Antibody variants against a Rho-binding antiterminator

The target was the Rho-binding antiterminator from Pseudoalteromonas, possibly just one domain of it: MLSCEQHDYLEVACVYHFELEVTTTDGHSYLGLAKDVRYENKTQCLVLESGSVQNAVSIAQITSLVALTDNPYFQRVDAGF

The starting antibody Fv, numbered sequentially along each chain, was: VH: QVQLVQSGAEVKKPGSSVKVSCKASGGSISNSAISWVRQAPGQGLEWMGWIIAKKGKTNYAQKFQGRVIITADESSNTAYMELNSLKSEDTAVYYCAKGPKFKDYLTGKIIAIILTIWGQGTMVTVSS VL: DIVLTQTPLSLPVSLGDQASISCRSSQSLLNSYGDNMLHWYLQKPGQSPKLLIYKASNRLSGVPDRFSGSGSGTDFTLKISRVEAEDLGVYFCSQSGQNLTTTFGAGTKLELK

A model of the two together, with the target as the first chain:
């Protein structure tokens, strides 16, 4: 579960289209360009694009974000409790 | 969406050189590693090397060291692979591929490159 | 240098069969961060290779859940729970950890009996 500051990093990643590796509570990882934060199936999701395919990852389930794009904002963000 | 589009097929004589281009669209090569992989007819995949475009840093497979030159032009968003002293066994489809760089969190050093996006391939035929 | 050995090199199947492909590395692919730097690609006839699974077990977006990767260290397996026609082609394992080089296995051709 991300802090308020960590939610701001998601917005920056979407604005600048960072490539991310996102890990969720079940231990799965997702790889793609950050496209948007939107509501899907009554949950707030990060949309990742890999090639022509998009995947919606529940933000509440995110345990880590790794920026694979060099940027001045973050390299790795781990969700706190 | 990010795409890699390669230059067209080439027919070359032994002893000559070939330079294949790989133009990216929908994303910048400036923070990417661009890799080159070839495949002889009916054979498997053979990695040739990569370039990190922004730094101009290259890494070549030992087999191709001294014969391959990989370059990048950030202004045209294009990577190139030049293979010199061509032999008939260099007849192959040549692919460019791009993907994320995984880094050591503390040092910033690149620890792995994974090939997520591939060009369409360029057939290079070397025959007398 | 790391050598990747795939078995079998040819795997004839009927549609609906379970398929299993092995990749053995001459050296451990487990890095100091706990990641197994072993990846699986599929090349369908006339197409470029496509990444299916990275870091041994992570499916790329759009890859069906009938594909699963497992293994650690030196021994890795790709499984397809129910083979479909679109799964036919050549599967390559690959490593990306040694000195930022890439090595491919020889490939496993998944084909109809």

All structures and outcomes here came from a prediction model rather than measurement, and real binding may differ.

1. The variant with heavy-chain F102->Y and light-chain Y54->F was predicted to bind the target better, and it became the parent. In CDR-H3, Y102 kept the packing against target E21 and L68, and its hydroxyl added a hydrogen bond to E21. In the light-chain framework, Y54 had hydrogen-bonded to that same glutamate and touched target L31, whereas F54 lay along target S29, Y30 and L31. A hydrogen bond to E21 thus passed from one chain to the other, though neither mutation could yet be credited alone.

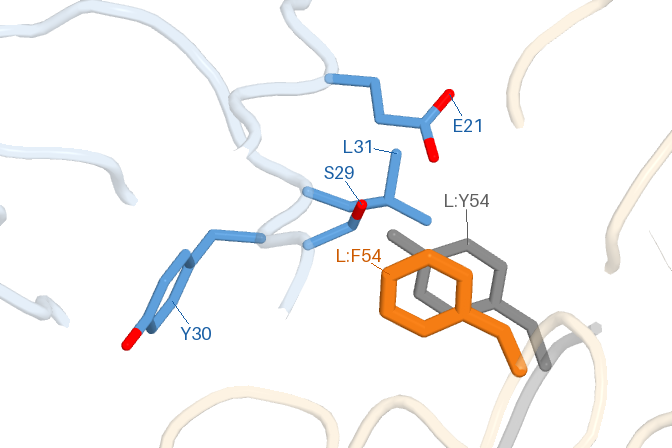
Light-chain Y54->F beside target E21, S29, Y30 and L31, with the old side chain gray, the new one orange and target residues blue. In every panel, a dashed line is a polar contact in that particular model; the text counts only contacts that most of the models share.

2. Per the model, reverting with light-chain F54->Y probably lowered affinity sharply. F54 had rested on target S29, Y30 and L31, but with tyrosine the antibody could not be placed reliably. Only a hydroxyl had been added, so perhaps there was no good place for it once heavy-chain Y102 also engaged target E21. The parent kept F54.

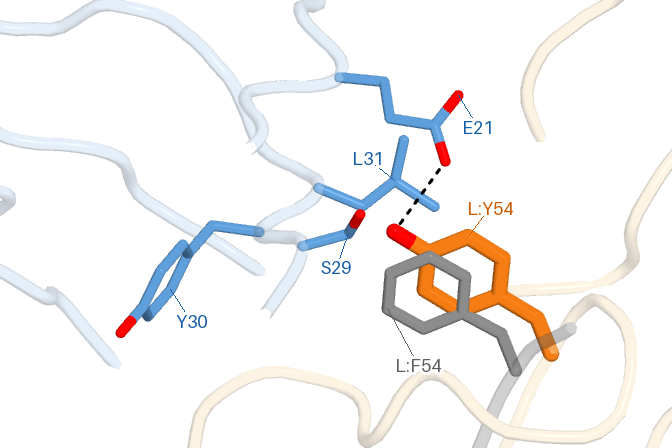
Light-chain F54->Y near target E21, S29, Y30 and L31.

3. The model indicated that heavy-chain G26->I with Y102->V greatly weakened the interface, and both were dropped. No dependable binding arrangement emerged. G26, in CDR-H1, had made no lasting target contact, while Y102 had covered target L68 and hydrogen-bonded to target E21. Valine is short and has no hydroxyl, making it the likelier cause, although the two mutations were not separated.

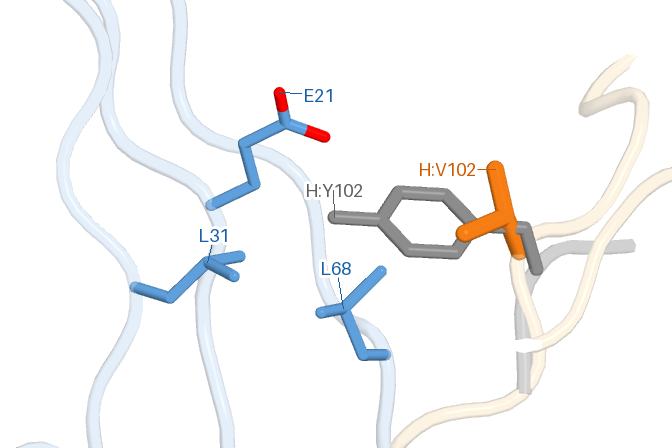
Heavy-chain Y102->V near target E21, L31 and L68.

4. The variant with heavy-chain P100->K and light-chain N58->H was predicted to bind far worse and was discarded. Its position on the target was uncertain. In the parent, P100 of CDR-H3 sat against target E19 and L68, and N58 of CDR-L2 touched target S29 and hydrogen-bonded to its backbone. Lysine may have loosened a loop that proline held in shape, or histidine may have missed the backbone bond.

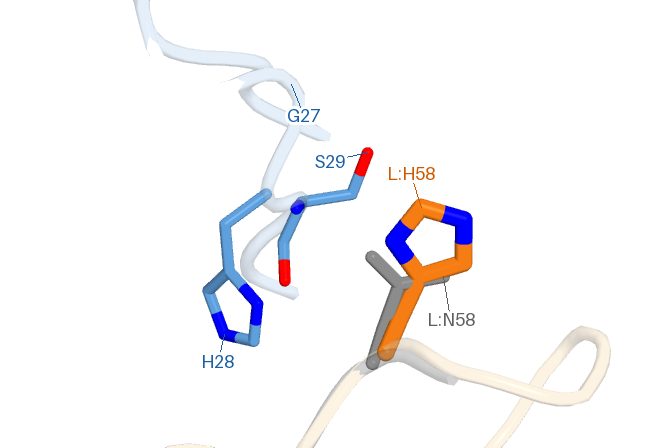
Light-chain N58->H, overlaid on the parent's pose, near target G27, H28 and S29.

5. Per the model, heavy-chain K103->R with T116->K, both in CDR-H3, probably cost much of the affinity, so the parent stood. No convincing complex was found. K103 had formed a salt bridge with target D70, and T116 had only grazed target E19 and L31. Arginine keeps the charge but changes its shape, while lysine at 116 adds length and charge near a leucine. Either could have been responsible.

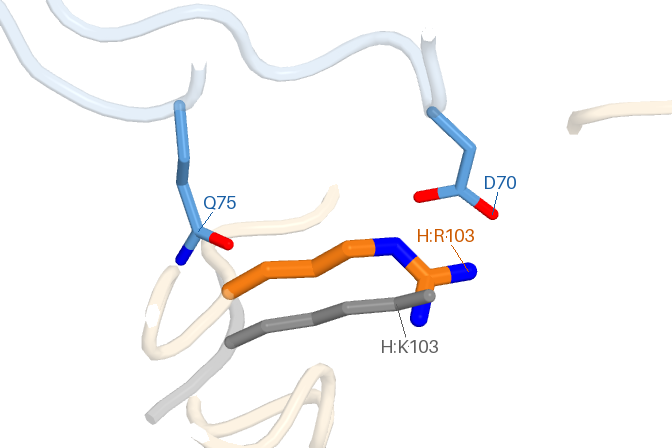
Heavy-chain K103->R, overlaid on the parent's pose, near target D70 and Q75.

6. The model suggested that heavy-chain G26->R left the interface about as strong, and it was not adopted. Neither residue contacted the target consistently, although heavy-chain N31 lost its contact with target T69. Tolerance of so large a side chain hinted that variant 3 had suffered mainly at position 102, though arginine is an imperfect stand-in for isoleucine.

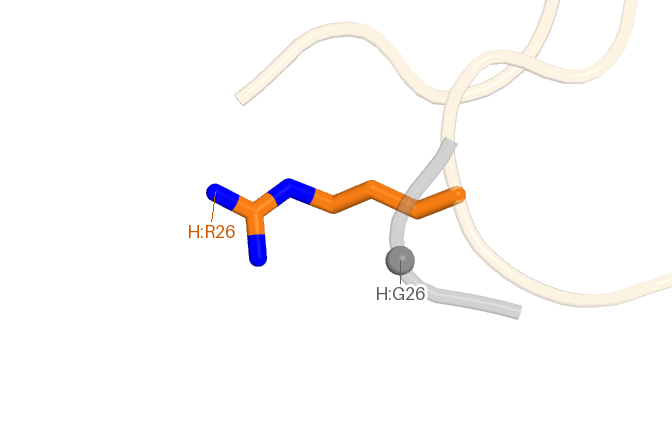
Heavy-chain G26->R, with no target residue near enough to be drawn.

7. The light-chain L60->Y variant was predicted to bind better and became the parent. This CDR-L2 leucine had touched only target L31, whereas tyrosine reached target S50 as well. Next door, light-chain S61 gained a hydrogen bond to S50 and a contact with target V53. The longer aromatic side chain apparently extended the interface from a hydrophobic spot onto a more polar edge.

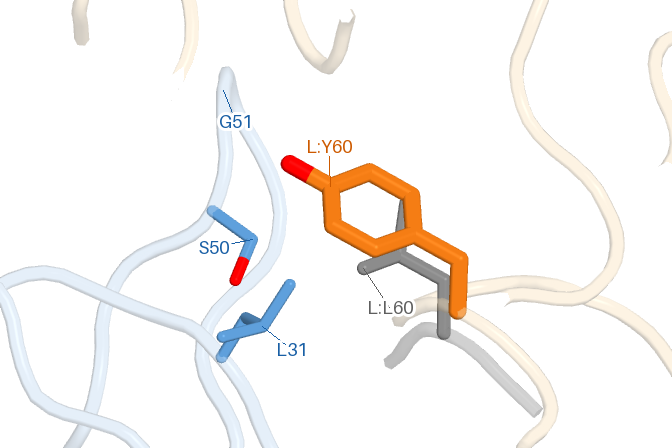
Light-chain L60->Y near target L31, S50 and G51.

8. Per the model, heavy-chain K55->Y probably raised affinity, and it was carried forward. The CDR-H2 lysine had found no regular partner, but tyrosine lay against target D70 and hydrogen-bonded to it. Heavy-chain N31 also gained contact with D70, including a hydrogen bond to its backbone. A positive charge might seem the natural match for aspartate, yet a neutral donor on a rigid ring seemed better placed here.

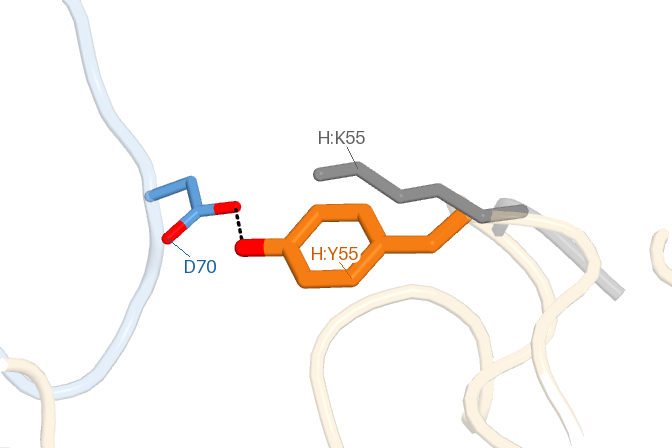
Heavy-chain K55->Y beside target D70.

9. The model indicated that heavy-chain Y102->W weakened the interface greatly, so Y102 stayed. Tryptophan kept the hydrogen bond to target E21 and the packing on E21 and L68, and even reached target L31. Elsewhere, a hydrogen bond from the light-chain R59 backbone to target H28 disappeared. These contacts did not account for so large a drop, though the bulkier ring may have crowded its neighbors.

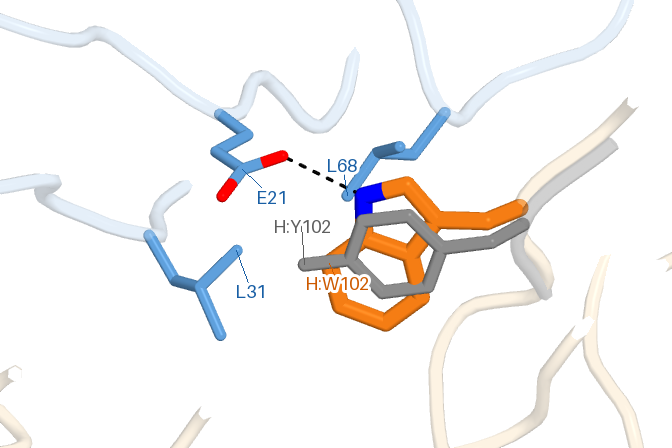
Heavy-chain Y102->W near target E21, L31 and L68.

10. The heavy-chain N31->S variant was predicted to bind worse and was set aside. From CDR-H1, asparagine had touched target T69 and D70 and hydrogen-bonded to the D70 backbone. Serine kept none of these contacts. It can also form hydrogen bonds, but was presumably too short to reach this target loop.

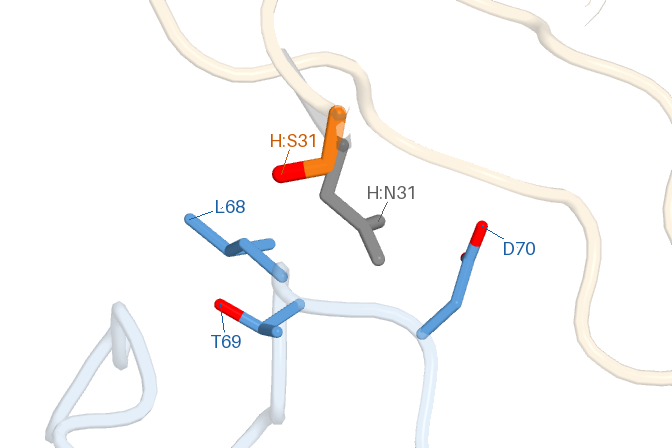
Heavy-chain N31->S near target L68, T69 and D70.

11. Per the model, heavy-chain Y105->F with light-chain S61->G probably boosted affinity, and both entered the parent. In CDR-H3, F105 kept the packing on target Q75 and R76 and added target V66. Glycine gave up the serine's hydrogen bonds to target S50 and N55, and merely brushed these residues and V53. Meanwhile, light-chain Y60 gained a hydrogen bond to the target G51 backbone, and both it and heavy-chain P100 settled against target L31. Removing a side chain may have let CDR-L2 sit closer, though the paired mutations left that open. The bond from light-chain R59 to target H28 was lost here too, so its loss was unlikely to explain variant 9.

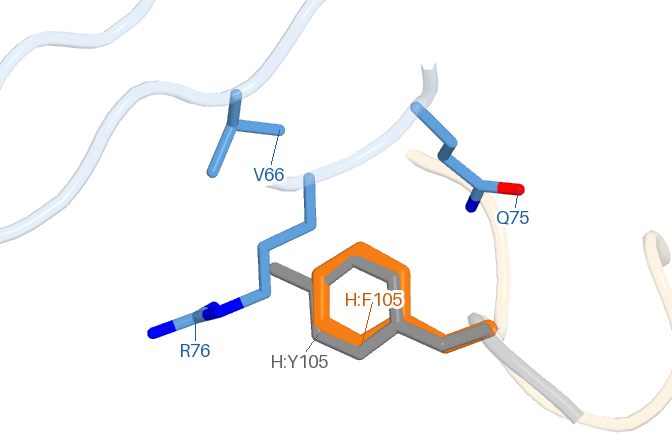
Heavy-chain Y105->F near target V66, Q75 and R76.

12. The model suggested that heavy-chain P100->H with light-chain Y60->L severely weakened the interface, and neither was kept. The complex could not be modelled with confidence. P100 had fitted against target E19, L31 and L68, while Y60 had spanned target L31 and S50 and bonded to the G51 backbone. Earlier parents had docked with leucine at 60, which cast suspicion on the histidine, but proline was never replaced on its own.

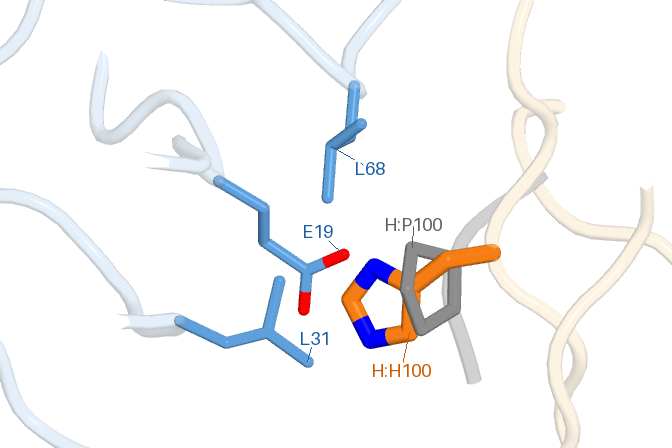
Heavy-chain P100->H near target E19, L31 and L68.

13. The heavy-chain K103->Y variant was predicted to bind worse, so lysine remained. Tyrosine touched target D70 and hydrogen-bonded to it, but the salt bridge was gone. The same substitution had helped at heavy-chain 55, beside the same aspartate. The likely difference was that K55 had been unpaired, whereas K103 already made a useful charge pair.

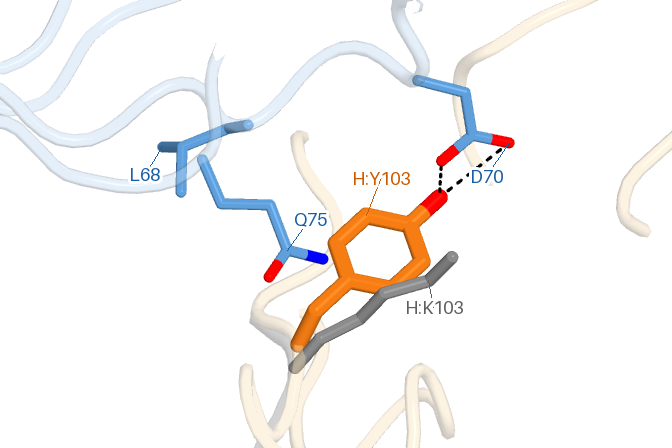
Heavy-chain K103->Y near target L68, D70 and Q75.

14. Per the model, light-chain G61->R probably reduced affinity drastically, and it was rejected. Glycine had only skimmed target S50, V53 and N55, and with arginine no trustworthy pose remained. Sparse contacts need not mean spare room, and this long side chain probably could not fit where CDR-L2 approached the target.

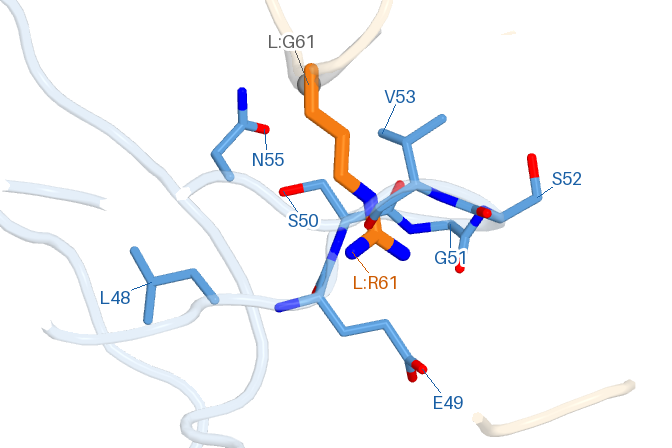
Light-chain G61->R, overlaid on the parent's pose, near target S50, G51, V53 and N55.

15. The model indicated that light-chain F54->L made the interface much weaker, so F54 was retained. Leucine still touched target L31 but lost S29 and Y30. Hydrogen bonds from heavy-chain N31 to the target D70 backbone and from light-chain Y60 to the target G51 backbone also vanished, suggesting a wider shift. Together with variant 2, this implied that the site needed a broad, flat ring without a hydroxyl.

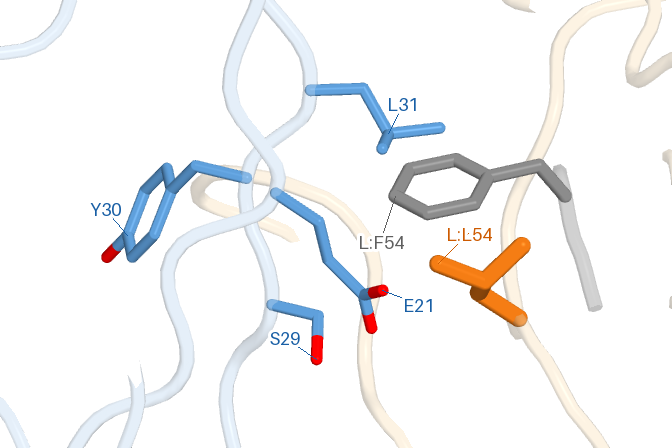
Light-chain F54->L near target E21, S29, Y30 and L31.

16. The light-chain G61->D variant was predicted to bind far worse and was not kept. Aspartate touched target S50 and N55 and hydrogen-bonded to both, but light-chain Y60 lost its bond to the target G51 backbone. That bond had also been absent with serine at 61. A side chain here may have held the loop away from the target, with a partly buried charge adding to the cost.

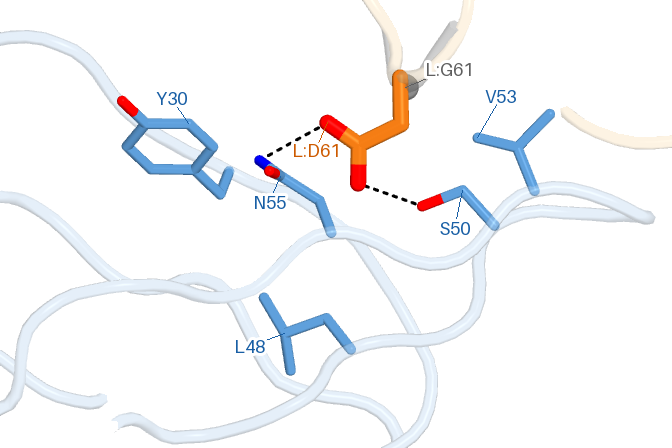
Light-chain G61->D near target S50, V53 and N55.

17. Per the model, heavy-chain F105->Y probably made little difference to affinity, and the parent kept F105. Tyrosine lost the contact with target V66 but still lay against Q75 and R76. Since either ring served, the gain in variant 11 most likely came from light-chain S61->G.

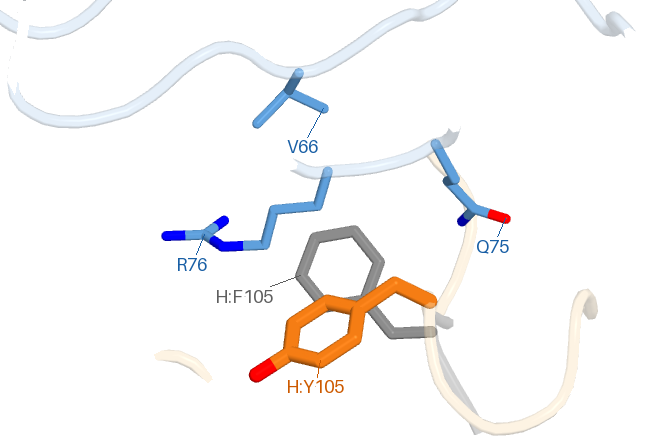
Heavy-chain F105->Y near target V66, Q75 and R76.

Variant 11 was the best design overall, with a confidently modelled interface and far better predicted binding than the start. It carried heavy-chain K55->Y, F102->Y and Y105->F, and light-chain Y54->F, L60->Y and S61->G.

Its sequence was: VH: QVQLVQSGAEVKKPGSSVKVSCKASGGSISNSAISWVRQAPGQGLEWMGWIIAKYGKTNYAQKFQGRVIITADESSNTAYMELNSLKSEDTAVYYCAKGPKYKDFLTGKIIAIILTIWGQGTMVTVSS VL: DIVLTQTPLSLPVSLGDQASISCRSSQSLLNSYGDNMLHWYLQKPGQSPKLLIFKASNRYGGVPDRFSGSGSGTDFTLKISRVEAEDLGVYFCSQSGQNLTTTFGAGTKLELK

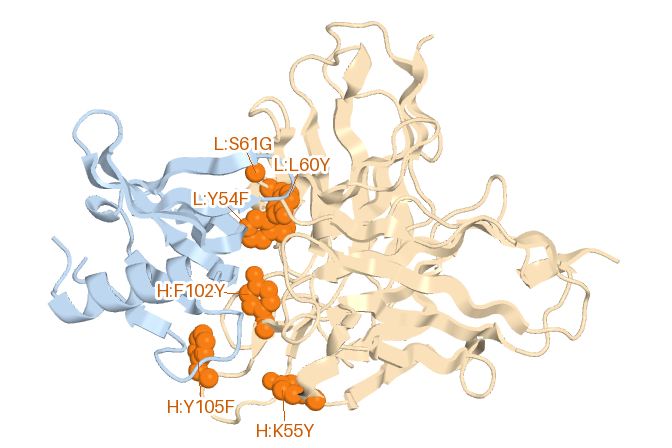
The final complex, with the target pale blue, the antibody pale orange and side chains that differ from the start as orange spheres.

Across the target's strands, the predictions favored closely fitted rings: light-chain F54 on target S29, Y30 and L31, light-chain Y60 reaching from L31 to G51, and heavy-chain Y102 covering L68 while bonding to E21. Heavy-chain 105 accepted phenylalanine or tyrosine against target Q75 and R76. Around target D70, they favored a mix of charge and neutral hydrogen bonding from heavy-chain K103, Y55 and N31. Salt bridges from heavy-chain K101 to D70 and light-chain K55 to E21 were present at both start and finish, but were never tested. Heavy-chain P100 and light-chain N58 looked worth keeping, although they were changed only in paired mutations.

The predictions argued against leucine or tyrosine at light-chain 54, tryptophan at heavy-chain 102, shortening heavy-chain N31 and giving up the charge at heavy-chain 103. At light-chain 61 they favored glycine and strongly disfavored both charged residues tried, even one that made extra hydrogen bonds.